# Maturing a nanobody against a Paenibacillus Tyr recombinase domain-containing protein

The target is a Tyr recombinase domain-containing protein from Paenibacillus; the binder is a nanobody. Residues are numbered sequentially along each chain as shown, not by an antibody scheme.

Target sequence: MSRITKDELVLFISDLEKYEDIALLLCTFLGITREELSTLTVNSVLKDDLFLYDRDKTRVFNYNDTSEHQLLRSLLARMNEEEIRNISRNMDERFVRLGELINMKNMTFDYIRASGKEAGTF

Starting nanobody, the first baseline: QVQLQESGGGLVQAGGSLKLSCTASGLISSLFAMGWFRQIARKKREFVASIDLRLGITNYLDSVKGRFIISRDDAKNTLYLQMNSLKPEDTAVYYCAAKGRGGRVRSVSAYDYWGQGTQVTVSS

Backbone model:
């Protein structure tokens, strides 16, 4: 089963209207987990880093110089608290709708995350 | 609500260069993206290049990639298309377009606002 490439992902996010949806795709492609997404707040977003939480575990996600990292950094810096909290809201339903908008069957969290792993983002 | 005016078209020999400009006025703060489309005689308008005004992402028709460069000057509300290594096949009316909503950036139907067009003619 072929995976979505970095270039294909960047094209897809250009078609999207809502920052929450763009951020969901980018975070997932970059290996951020469901649990880490569910705990994002504006306080997670720092200038050069994201503080991610998975229950009691924490990690620092450092932006590197790749375009996908810099897009996410720029995007999160412009999002308000509600938009950031909405990144994970109803994500499985939203992946289905996003796939339909861009004519991609079986777009799921796992598919996008696996595509990111294959592309070497994490 | 948005007015677009193109300039910079003309006649040029193959291998030459032209720089197109598109000045936007009106309610421009609502725009998501701007782009260039072209219409070869008796054909439908085709996508040439776009730039996402929110994220800076650029997109190009494969046949112009590496030869054409889209850019913008936010202070002047002006979109540019630098066209290098021009070929006779690039002869067309070039249109500036802008979109204020989501939709496929390569699709004519996604763009709400259009300029009048500027003719580019590339002689062999």
């Amino acid at each position: 089963m072929s995976r979505i490439t970095k270039d294909e992902l960047v094209l897809f996010i250009s078609d999207l209207e809502k920052y929450e949806d763009i951020a969901l795709l980018l975070c997932t492609f970059l290996g951020i987990t469901r649990e880490e997404l569910s705990t994002l707040t504006v306080n997670s977003v720092l200038k050069d880093d994201l503080f991610l939480y998975d229950r009691d575990k924490t990690r620092v996600f450092n932006y590197n110089d790749t375009s996908e990292h810099q897009l996410l950094r720029s995007l999160l810096a412009r999002m308000n608290e509600e938009e950031i909290r909405n990144i994970s809201r109803n994500m499985d339903e939203r992946f289905v709708r996003l796939g339909e908008l861009i004519n991609m069957k079986n777009m799921t969290f796992d598919y996008i995350r696996a595509s990111g792993k294959e592309a070497g983002t994490f | 609500q948005v007015q677009l005016q193109e300039s910079g078209g003309g006649l040029v020999q193959a291998g030459g260069s032209l720089k197109l400009s598109c000045t936007a006025s009106g309610l421009i703060s609502s725009l998501f993206a701007m782009g260039w489309f072209r219409q070869i005689a008796r054909k439908k308008r085709e996508f040439v290049a776009s730039i996402d005004l929110r994220l800076g992402i650029t997109n190009y028709l494969d046949s112009v990639k590496g030869r054409f460069i889209i850019s913008r000057d936010d202070a002047k509300n002006t979109l540019y298309l630098q066209m290098n290594s021009l070929k006779p096949e690039d002869t067309a009316v070039y249109y500036c377009a802008a979109k204020g909503r989501g939709g496929r950036v390569r699709s004519v139907s996604a763009y709400d606002y259009w300029g009048q067009g500027t003719q580019v003619t590339v002689s062999s």

Every structure and binding outcome below was computed, not measured in a laboratory.

## CDR2 and CDR3 around Leu11, Asp15 and Leu16

Model output for Asn59→Trp + Arg104→Asn: severely impaired binding to the target. In CDR2, Asn59 had only grazed target Leu11, whereas Trp59 lay against Val10, Leu11 and Ser14. In CDR3, Arg104 had rested on target Asp15; Asn104 made a backbone hydrogen bond there instead, while binder Val105 lost its own. Giving up a positive charge beside Asp15 may have hurt, but the pair was not separated. The baseline stayed as it was.

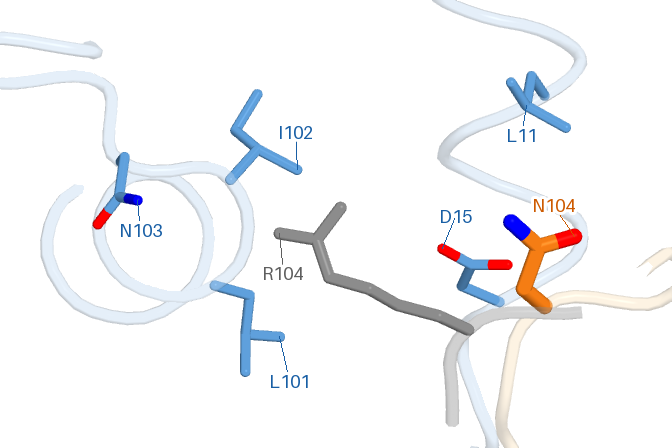
Asn104 of the Arg104→Asn edit (orange) and the original arginine (gray) near target residues Asp15 and Leu101 (blue). Here and below, any dashes link polar atoms that lie close in one sampled model; the text counts only contacts that most of the models share.

The Arg54→Leu variant of the binder was predicted to engage the target far less strongly than the baseline did. In CDR2, the Arg54 side chain had hydrogen-bonded to the backbone of target Leu16 and Glu17 and lain against Tyr19, while its own backbone bonded to target Arg78. The model could not place Leu54 with confidence. A likely reason is that leucine's nonpolar side chain cannot form hydrogen bonds. Arg54 was kept.

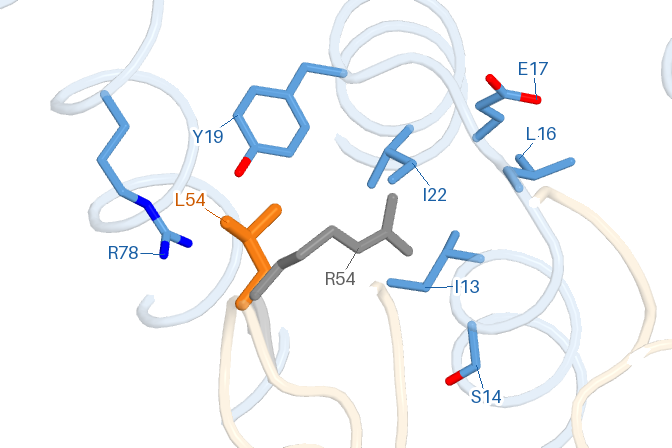
Arg54→Leu, laid onto the earlier design's pose, with target Leu16, Glu17 and Tyr19.

## The middle of CDR2

Predicted affinity following Ile57→Thr + Arg104→Gly turned out far lower. Ile57 of CDR2 had sat against target Val10, Ile13 and Leu71, and Arg104 of CDR3 against Asp15. Neither replacement had a reliable modelled position. Threonine brought a polar group to a nonpolar patch, and glycine removed a charged side chain; either change could have contributed, and this candidate cannot say which mattered more. The baseline was unchanged.

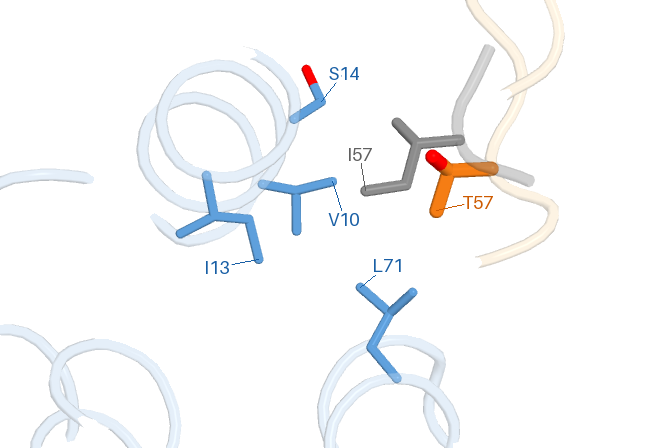
Ile57→Thr beside target Val10, Ile13 and Leu71.

Carrying Leu55→Phe, the binder was probably a stronger binder than the baseline. Leu55, in CDR2, had touched only target Ile22. Phe55 reached Ile13, Ile22, Leu71, Leu75 and Arg78, and binder Asn59 now settled against Leu11. The larger aromatic ring probably covered more of this largely nonpolar surface. As a single edit, it could be credited with the predicted gain, and Phe55 went into the new baseline.

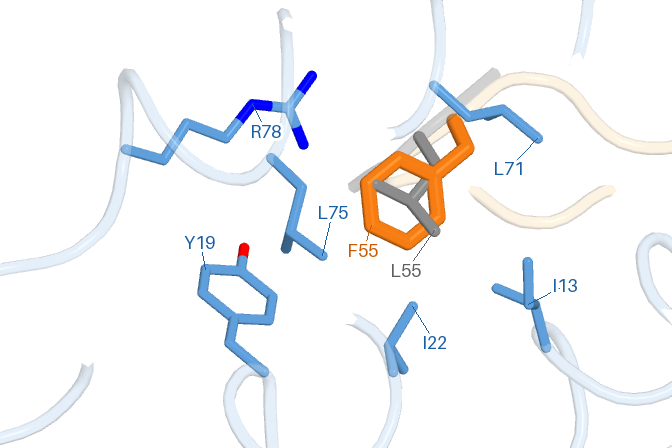
Leu55→Phe among target Ile13, Ile22, Leu71 and Leu75.

## CDR3 and CDR2 along Leu11 to Asp15

Model output for Lys99→Arg: essentially unaltered binding to the target. Lys99, in CDR3, had made slight contact with target Ser14. The Arg99 side chain hydrogen-bonded to Ser14's backbone, and binder Val105 gained packing against Asp15. Both side chains are long and positively charged, which may be why the exchange made little difference. The new contacts brought no clear predicted benefit, and the edit was not carried forward.

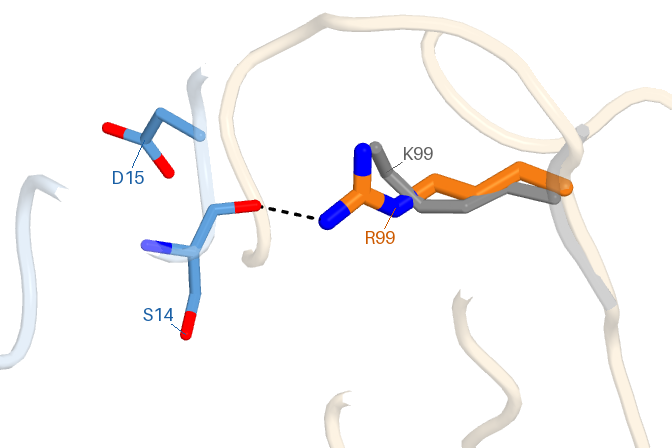
Lys99→Arg near target Ser14 and Asp15.

The Ile57→Ala + Thr58→Leu variant was predicted to engage the target more strongly than the baseline did. Ala57 kept contact with Leu71 but gave up Val10 and Ile13, while Leu58 merely brushed Val10 where Thr58 had brushed Leu11. The gains lay elsewhere in the binder: Arg54 packed on Tyr19, Phe55 reached Ser74, and Asn59 hydrogen-bonded to Ser14. Against that, Phe55 left Arg78 and Gly102 lost a backbone hydrogen bond to Glu17. Perhaps the smaller alanine let its neighbours settle better, but the two edits were never tested apart. Both entered the new baseline.

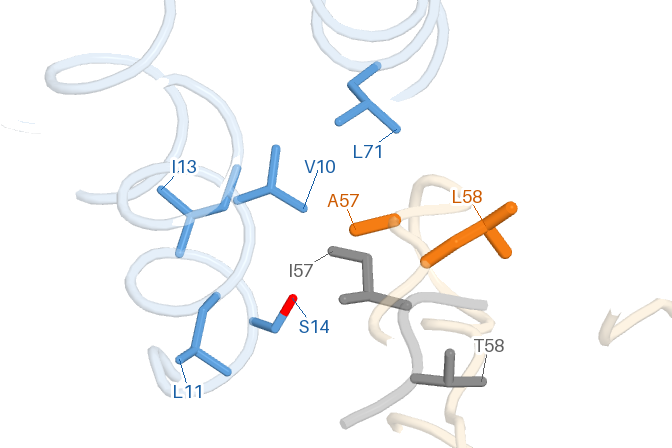
Ile57→Ala and Thr58→Leu facing target Val10, Leu11, Ile13 and Leu71.

Predicted affinity following Gly103→Ser + Arg106→Ser turned out lower. Both positions are in CDR3. Ser103 preserved the backbone-to-backbone hydrogen bond with target Asp15, but Ser106 held no steady contact where Arg106 had packed on Leu11. Binder Asn59 gained a side-chain hydrogen bond to Leu11's backbone. Serine's shorter side chain may explain the lost packing, though the drop cannot be assigned to one edit. The baseline remained.

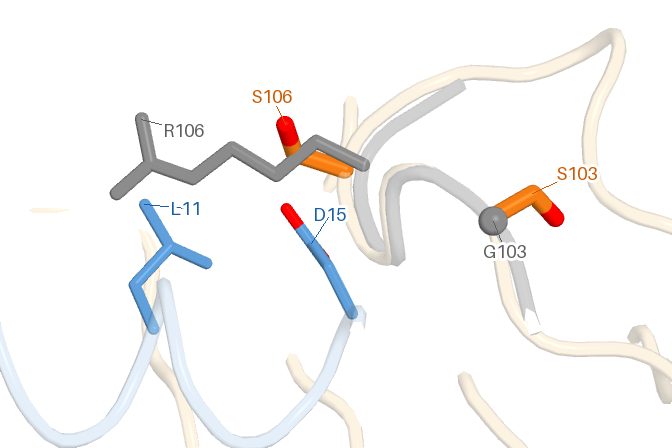
Gly103→Ser and Arg106→Ser near target Leu11 and Asp15.

Carrying Ala57→Ile + Arg106→Ile, the binder was probably weaker than the baseline. Ile57 regained Val10 and Ile13 alongside Leu71, yet Ile106 lost Arg106's hold on Leu11. Around them, binder Asp52 packed on and hydrogen-bonded to Ser14, and the Arg54 side chain bonded to Ile13's backbone. In exchange, Arg54 left Tyr19, Phe55 left Ser74, and Asn59 lost its bond to Ser14. Those losses may have outweighed the added nonpolar contact. The edits were not separated, and neither was kept.

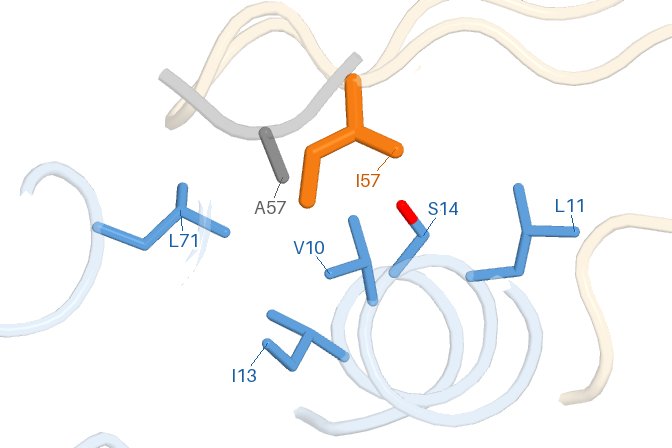
Ala57→Ile against target Val10, Ile13 and Leu71.

Model output for Arg104→Ser: impaired binding to the target. In the current baseline, Arg104 packed on Asp15 and its side chain hydrogen-bonded to the backbone of target Leu101. Ser104 made only slight contact with Asp15. Here the edit stood alone, so the predicted loss belonged to this position. The likely reason is that serine is short and uncharged, while arginine is long and carries a charge opposite to Asp15's. Arg104 stayed.

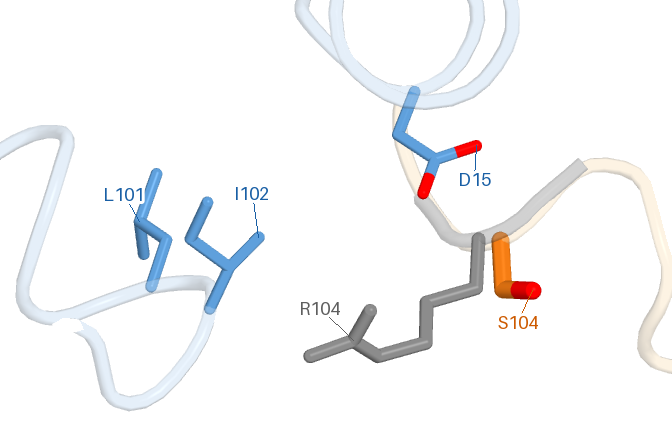
Arg104→Ser beside target Asp15 and Leu101.

## Phe55, Gly56 and the CDR3 tip

The Phe55→Leu variant was predicted to engage the target far less strongly than the baseline did. Phe55 had covered Ile13, Ile22, Leu71, Ser74 and Leu75; Leu55 kept only Ile22 and Leu75. Leucine is also nonpolar, so the smaller contact surface is the likelier cause. This candidate reversed an earlier edit in a changed CDR2, and phenylalanine was again favored. It remained in the baseline.

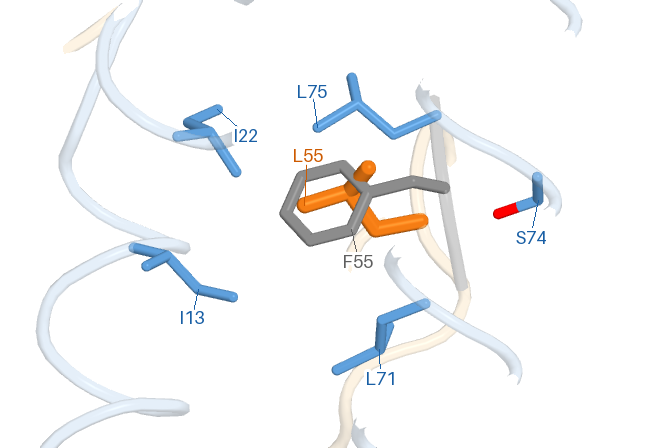
Phe55→Leu over target Ile13, Ile22, Leu71, Ser74 and Leu75.

Predicted affinity following Gly56→Asn + Arg104→Ala turned out far lower. Gly56, in CDR2, had lightly touched Leu71; Asn56 lightly touched Leu71 and Ser74, while neighbouring Phe55 lost its packing on Ser74. In CDR3, Ala104 only grazed Asp15 and lost the bond to Leu101's backbone. The missing arginine charge probably contributed, as the serine result at 104 suggests, but Asn56's share is unknown. The baseline held.

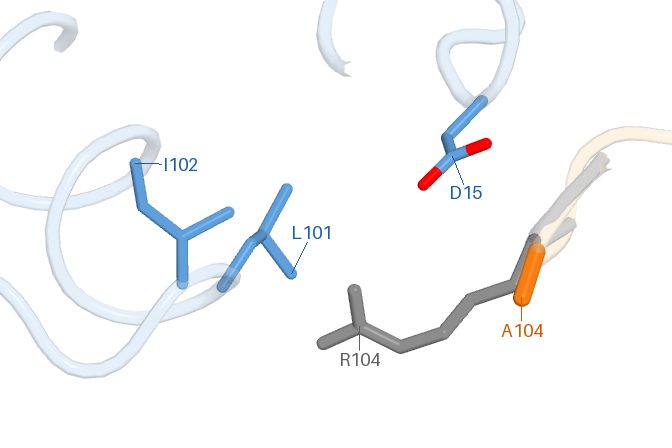
Arg104→Ala near target Asp15 and Leu101.

Carrying Gly102→Tyr + Arg106→Leu, the binder was probably no different from the baseline in strength. Both edits lie in CDR3. Tyr102 packed on Glu17, and Leu106 kept the contact with Leu11. Binder Arg54 and Asn59 gained side-chain hydrogen bonds to the backbones of Ser14 and Leu11 respectively, and Val105 reached Leu11. Meanwhile Phe32 left Glu17, Arg54 lost its bond to Glu17's backbone, and Gly103 lost its backbone pairing with Asp15. Gains and losses may have roughly cancelled. Neither edit was carried forward.

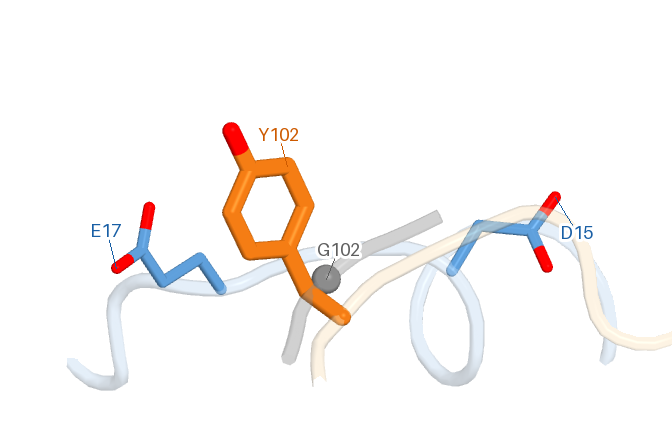
Gly102→Tyr near target Asp15 and Glu17.

Model output for Phe55→Gly + Gly102→Asn: severely impaired binding to the target. Neither new residue could be placed reliably. Phe55's contacts with Ile13, Ile22, Leu71, Ser74 and Leu75 had no dependable replacement, and Gly102 had only skimmed Asp15 and Glu17. Because glycine has no sizeable side chain, losing the aromatic ring probably mattered, though Asn102 may also have played a part. Phe55 and Gly102 were retained.

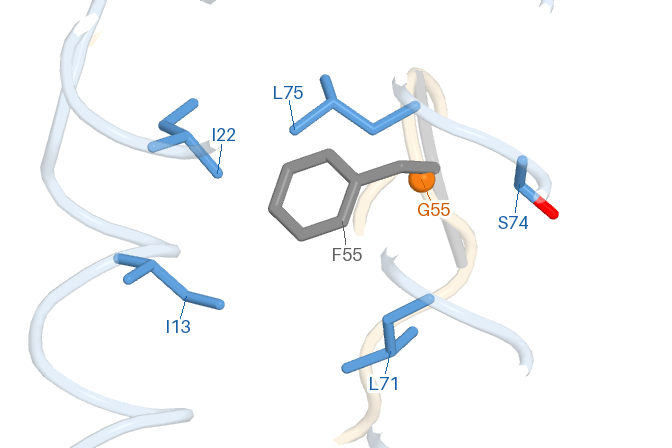
Phe55→Gly, laid onto the earlier design's pose, with target Ile13, Ile22, Leu71 and Leu75.

The Gly103→Ala variant was predicted to engage the target far less strongly than the baseline did. Ala103 lost the backbone-to-backbone hydrogen bond with Asp15 and just skimmed that residue. Binder Arg101 gained packing and a salt bridge with Glu17, and Gly102 a backbone bond to it, but Arg54 lost its bond to Glu17's backbone. The lost pairing cannot be the whole answer, since the Tyr102 candidate lost it without a clear predicted penalty. The contacts leave the size of this drop partly unexplained. Gly103 stayed.

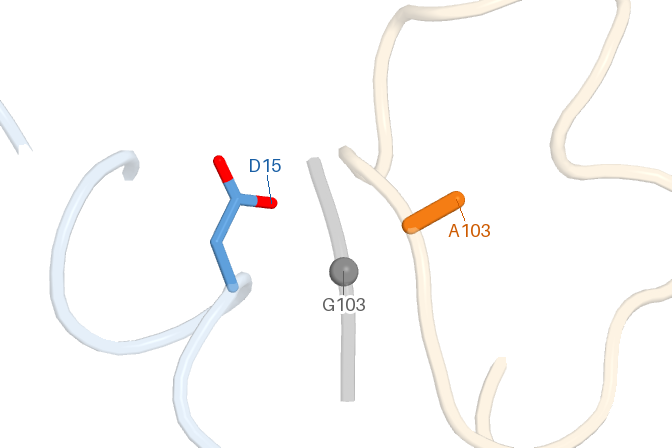
Gly103→Ala beside target Asp15.

## CDR2 beside Leu71 and CDR3 beside Ser14

Predicted affinity following Gly56→Ile turned out far lower. Ile56 touched Leu71 as lightly as Gly56 had, so it gained nothing directly. Its neighbours lost ground: Phe55 left Ser74 and Leu75, and Ala57 left Leu71. The bulk of isoleucine probably disturbed these adjoining residues. With no other edit present, the predicted cost belonged to position 56, and glycine was kept.

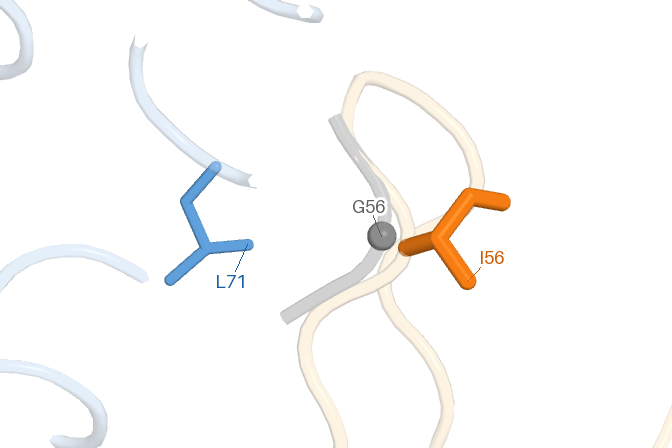
Gly56→Ile near target Leu71.

Carrying Asn59→Asp + Gly102→Ala, the binder was probably far weaker than the baseline. Asn59 had packed on Leu11 and hydrogen-bonded to Ser14; Gly102 had made slight contact with Asp15 and Glu17. Neither replacement had a trustworthy modelled position. Aspartate put a negative charge where a neutral side chain had met nonpolar Leu11, a possible reason for the drop, but the edits were not separated. The baseline was left alone.

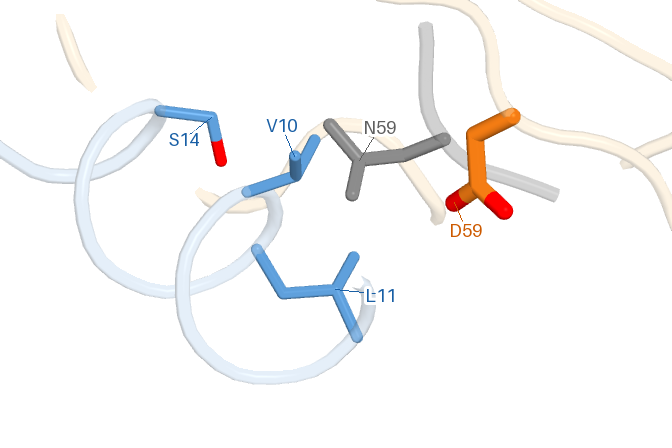
Asn59→Asp near target Val10, Leu11 and Ser14.

Model output for Val105→Asn: severely impaired binding to the target. Asn105 kept both of Val105's contacts, packing on Ser14 and a backbone hydrogen bond to Asp15. The one recorded loss was binder Arg104's packing on Asp15. Exchanging a nonpolar side chain for a polar one may have been unfavorable, but the contacts alone do not account for so large a drop. Val105 was kept.

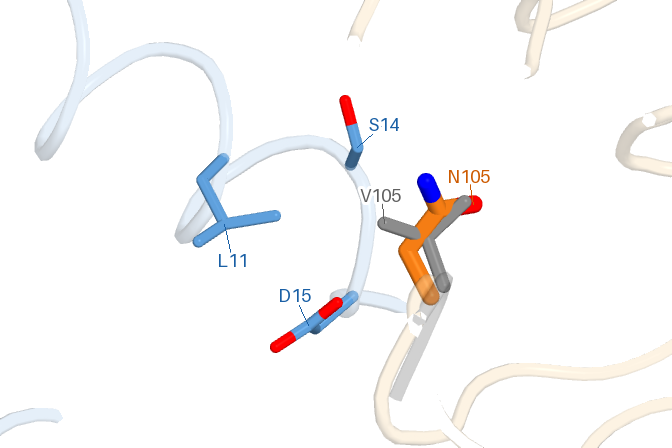
Val105→Asn among target Leu11, Ser14 and Asp15.

The Phe55→Val + Gly56→Leu variant was predicted to engage the target far less strongly than the baseline did. Val55 held only Leu71 and Leu75, losing Ile13, Ile22 and Ser74, while Leu56 still just touched Leu71. Valine's smaller, nonaromatic side chain probably covered too little surface. Added bulk at 56 may have hurt too, as the isoleucine result suggests, but this pair does not divide the blame. The baseline stood.

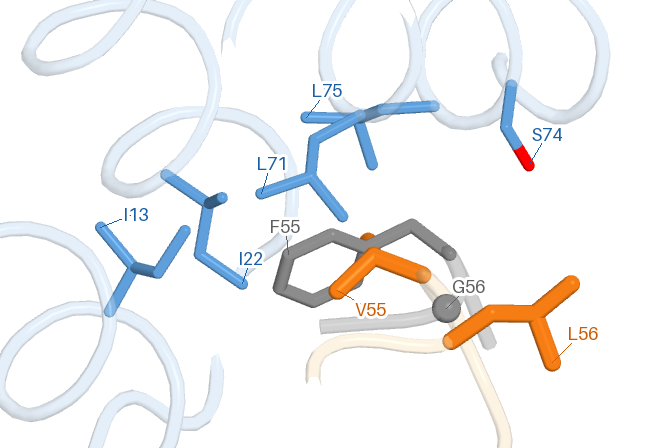
Phe55→Val and Gly56→Leu near target Ile13, Ile22, Leu71, Ser74 and Leu75.

## The overall best design

The best design combined Leu55→Phe, Ile57→Ala and Thr58→Leu, and was predicted to bind far more strongly than the starting nanobody.

Final nanobody sequence: QVQLQESGGGLVQAGGSLKLSCTASGLISSLFAMGWFRQIARKKREFVASIDLRFGALNYLDSVKGRFIISRDDAKNTLYLQMNSLKPEDTAVYYCAAKGRGGRVRSVSAYDYWGQGTQVTVSS

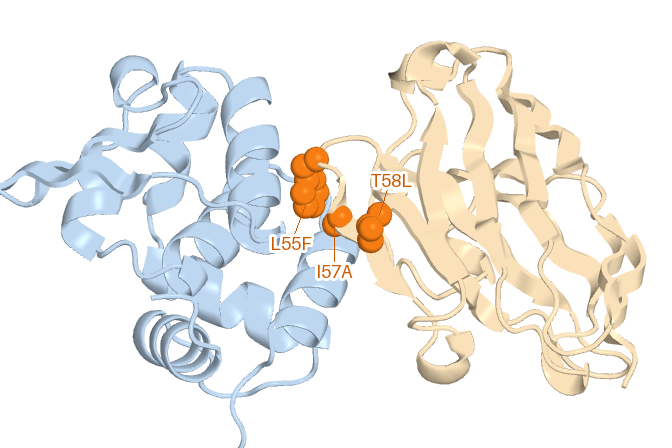
The whole final complex, with the target pale blue, the binder pale orange and the side chains changed from the start shown as orange spheres.

## What this target wants from a binder

The predictions favor a large aromatic side chain at binder position 55, over target Ile13, Ile22, Leu71, Ser74 and Leu75. Leucine alone fell well short, and the glycine and valine candidates, each with a second edit, did too. Position 56 favors glycine: isoleucine alone was costly, and the asparagine and leucine pairs agree without proving it.

Arginine is favored at 54, where it bonds to the backbone of Leu16 and Glu17, and at 104, beside Asp15. Serine alone weakened predicted binding at 104, and every paired replacement there also fared worse. Near Ser14 and Asp15, the predictions favor valine at 105 over asparagine and glycine at 103 over alanine, though the contacts only partly explain why.

Other lessons are looser. Ala57 and Leu58 helped as a pair, with credit undivided. Asn59 suits Leu11 and Ser14 in the final model, but its replacements were tested only alongside other edits. At 106, contact with Leu11 seems useful: leucine kept it in a neutral pair, while serine and isoleucine lost it in weaker ones. Above all, avoid shrinking residue 55, adding bulk at 56, or removing the arginines at 54 and 104.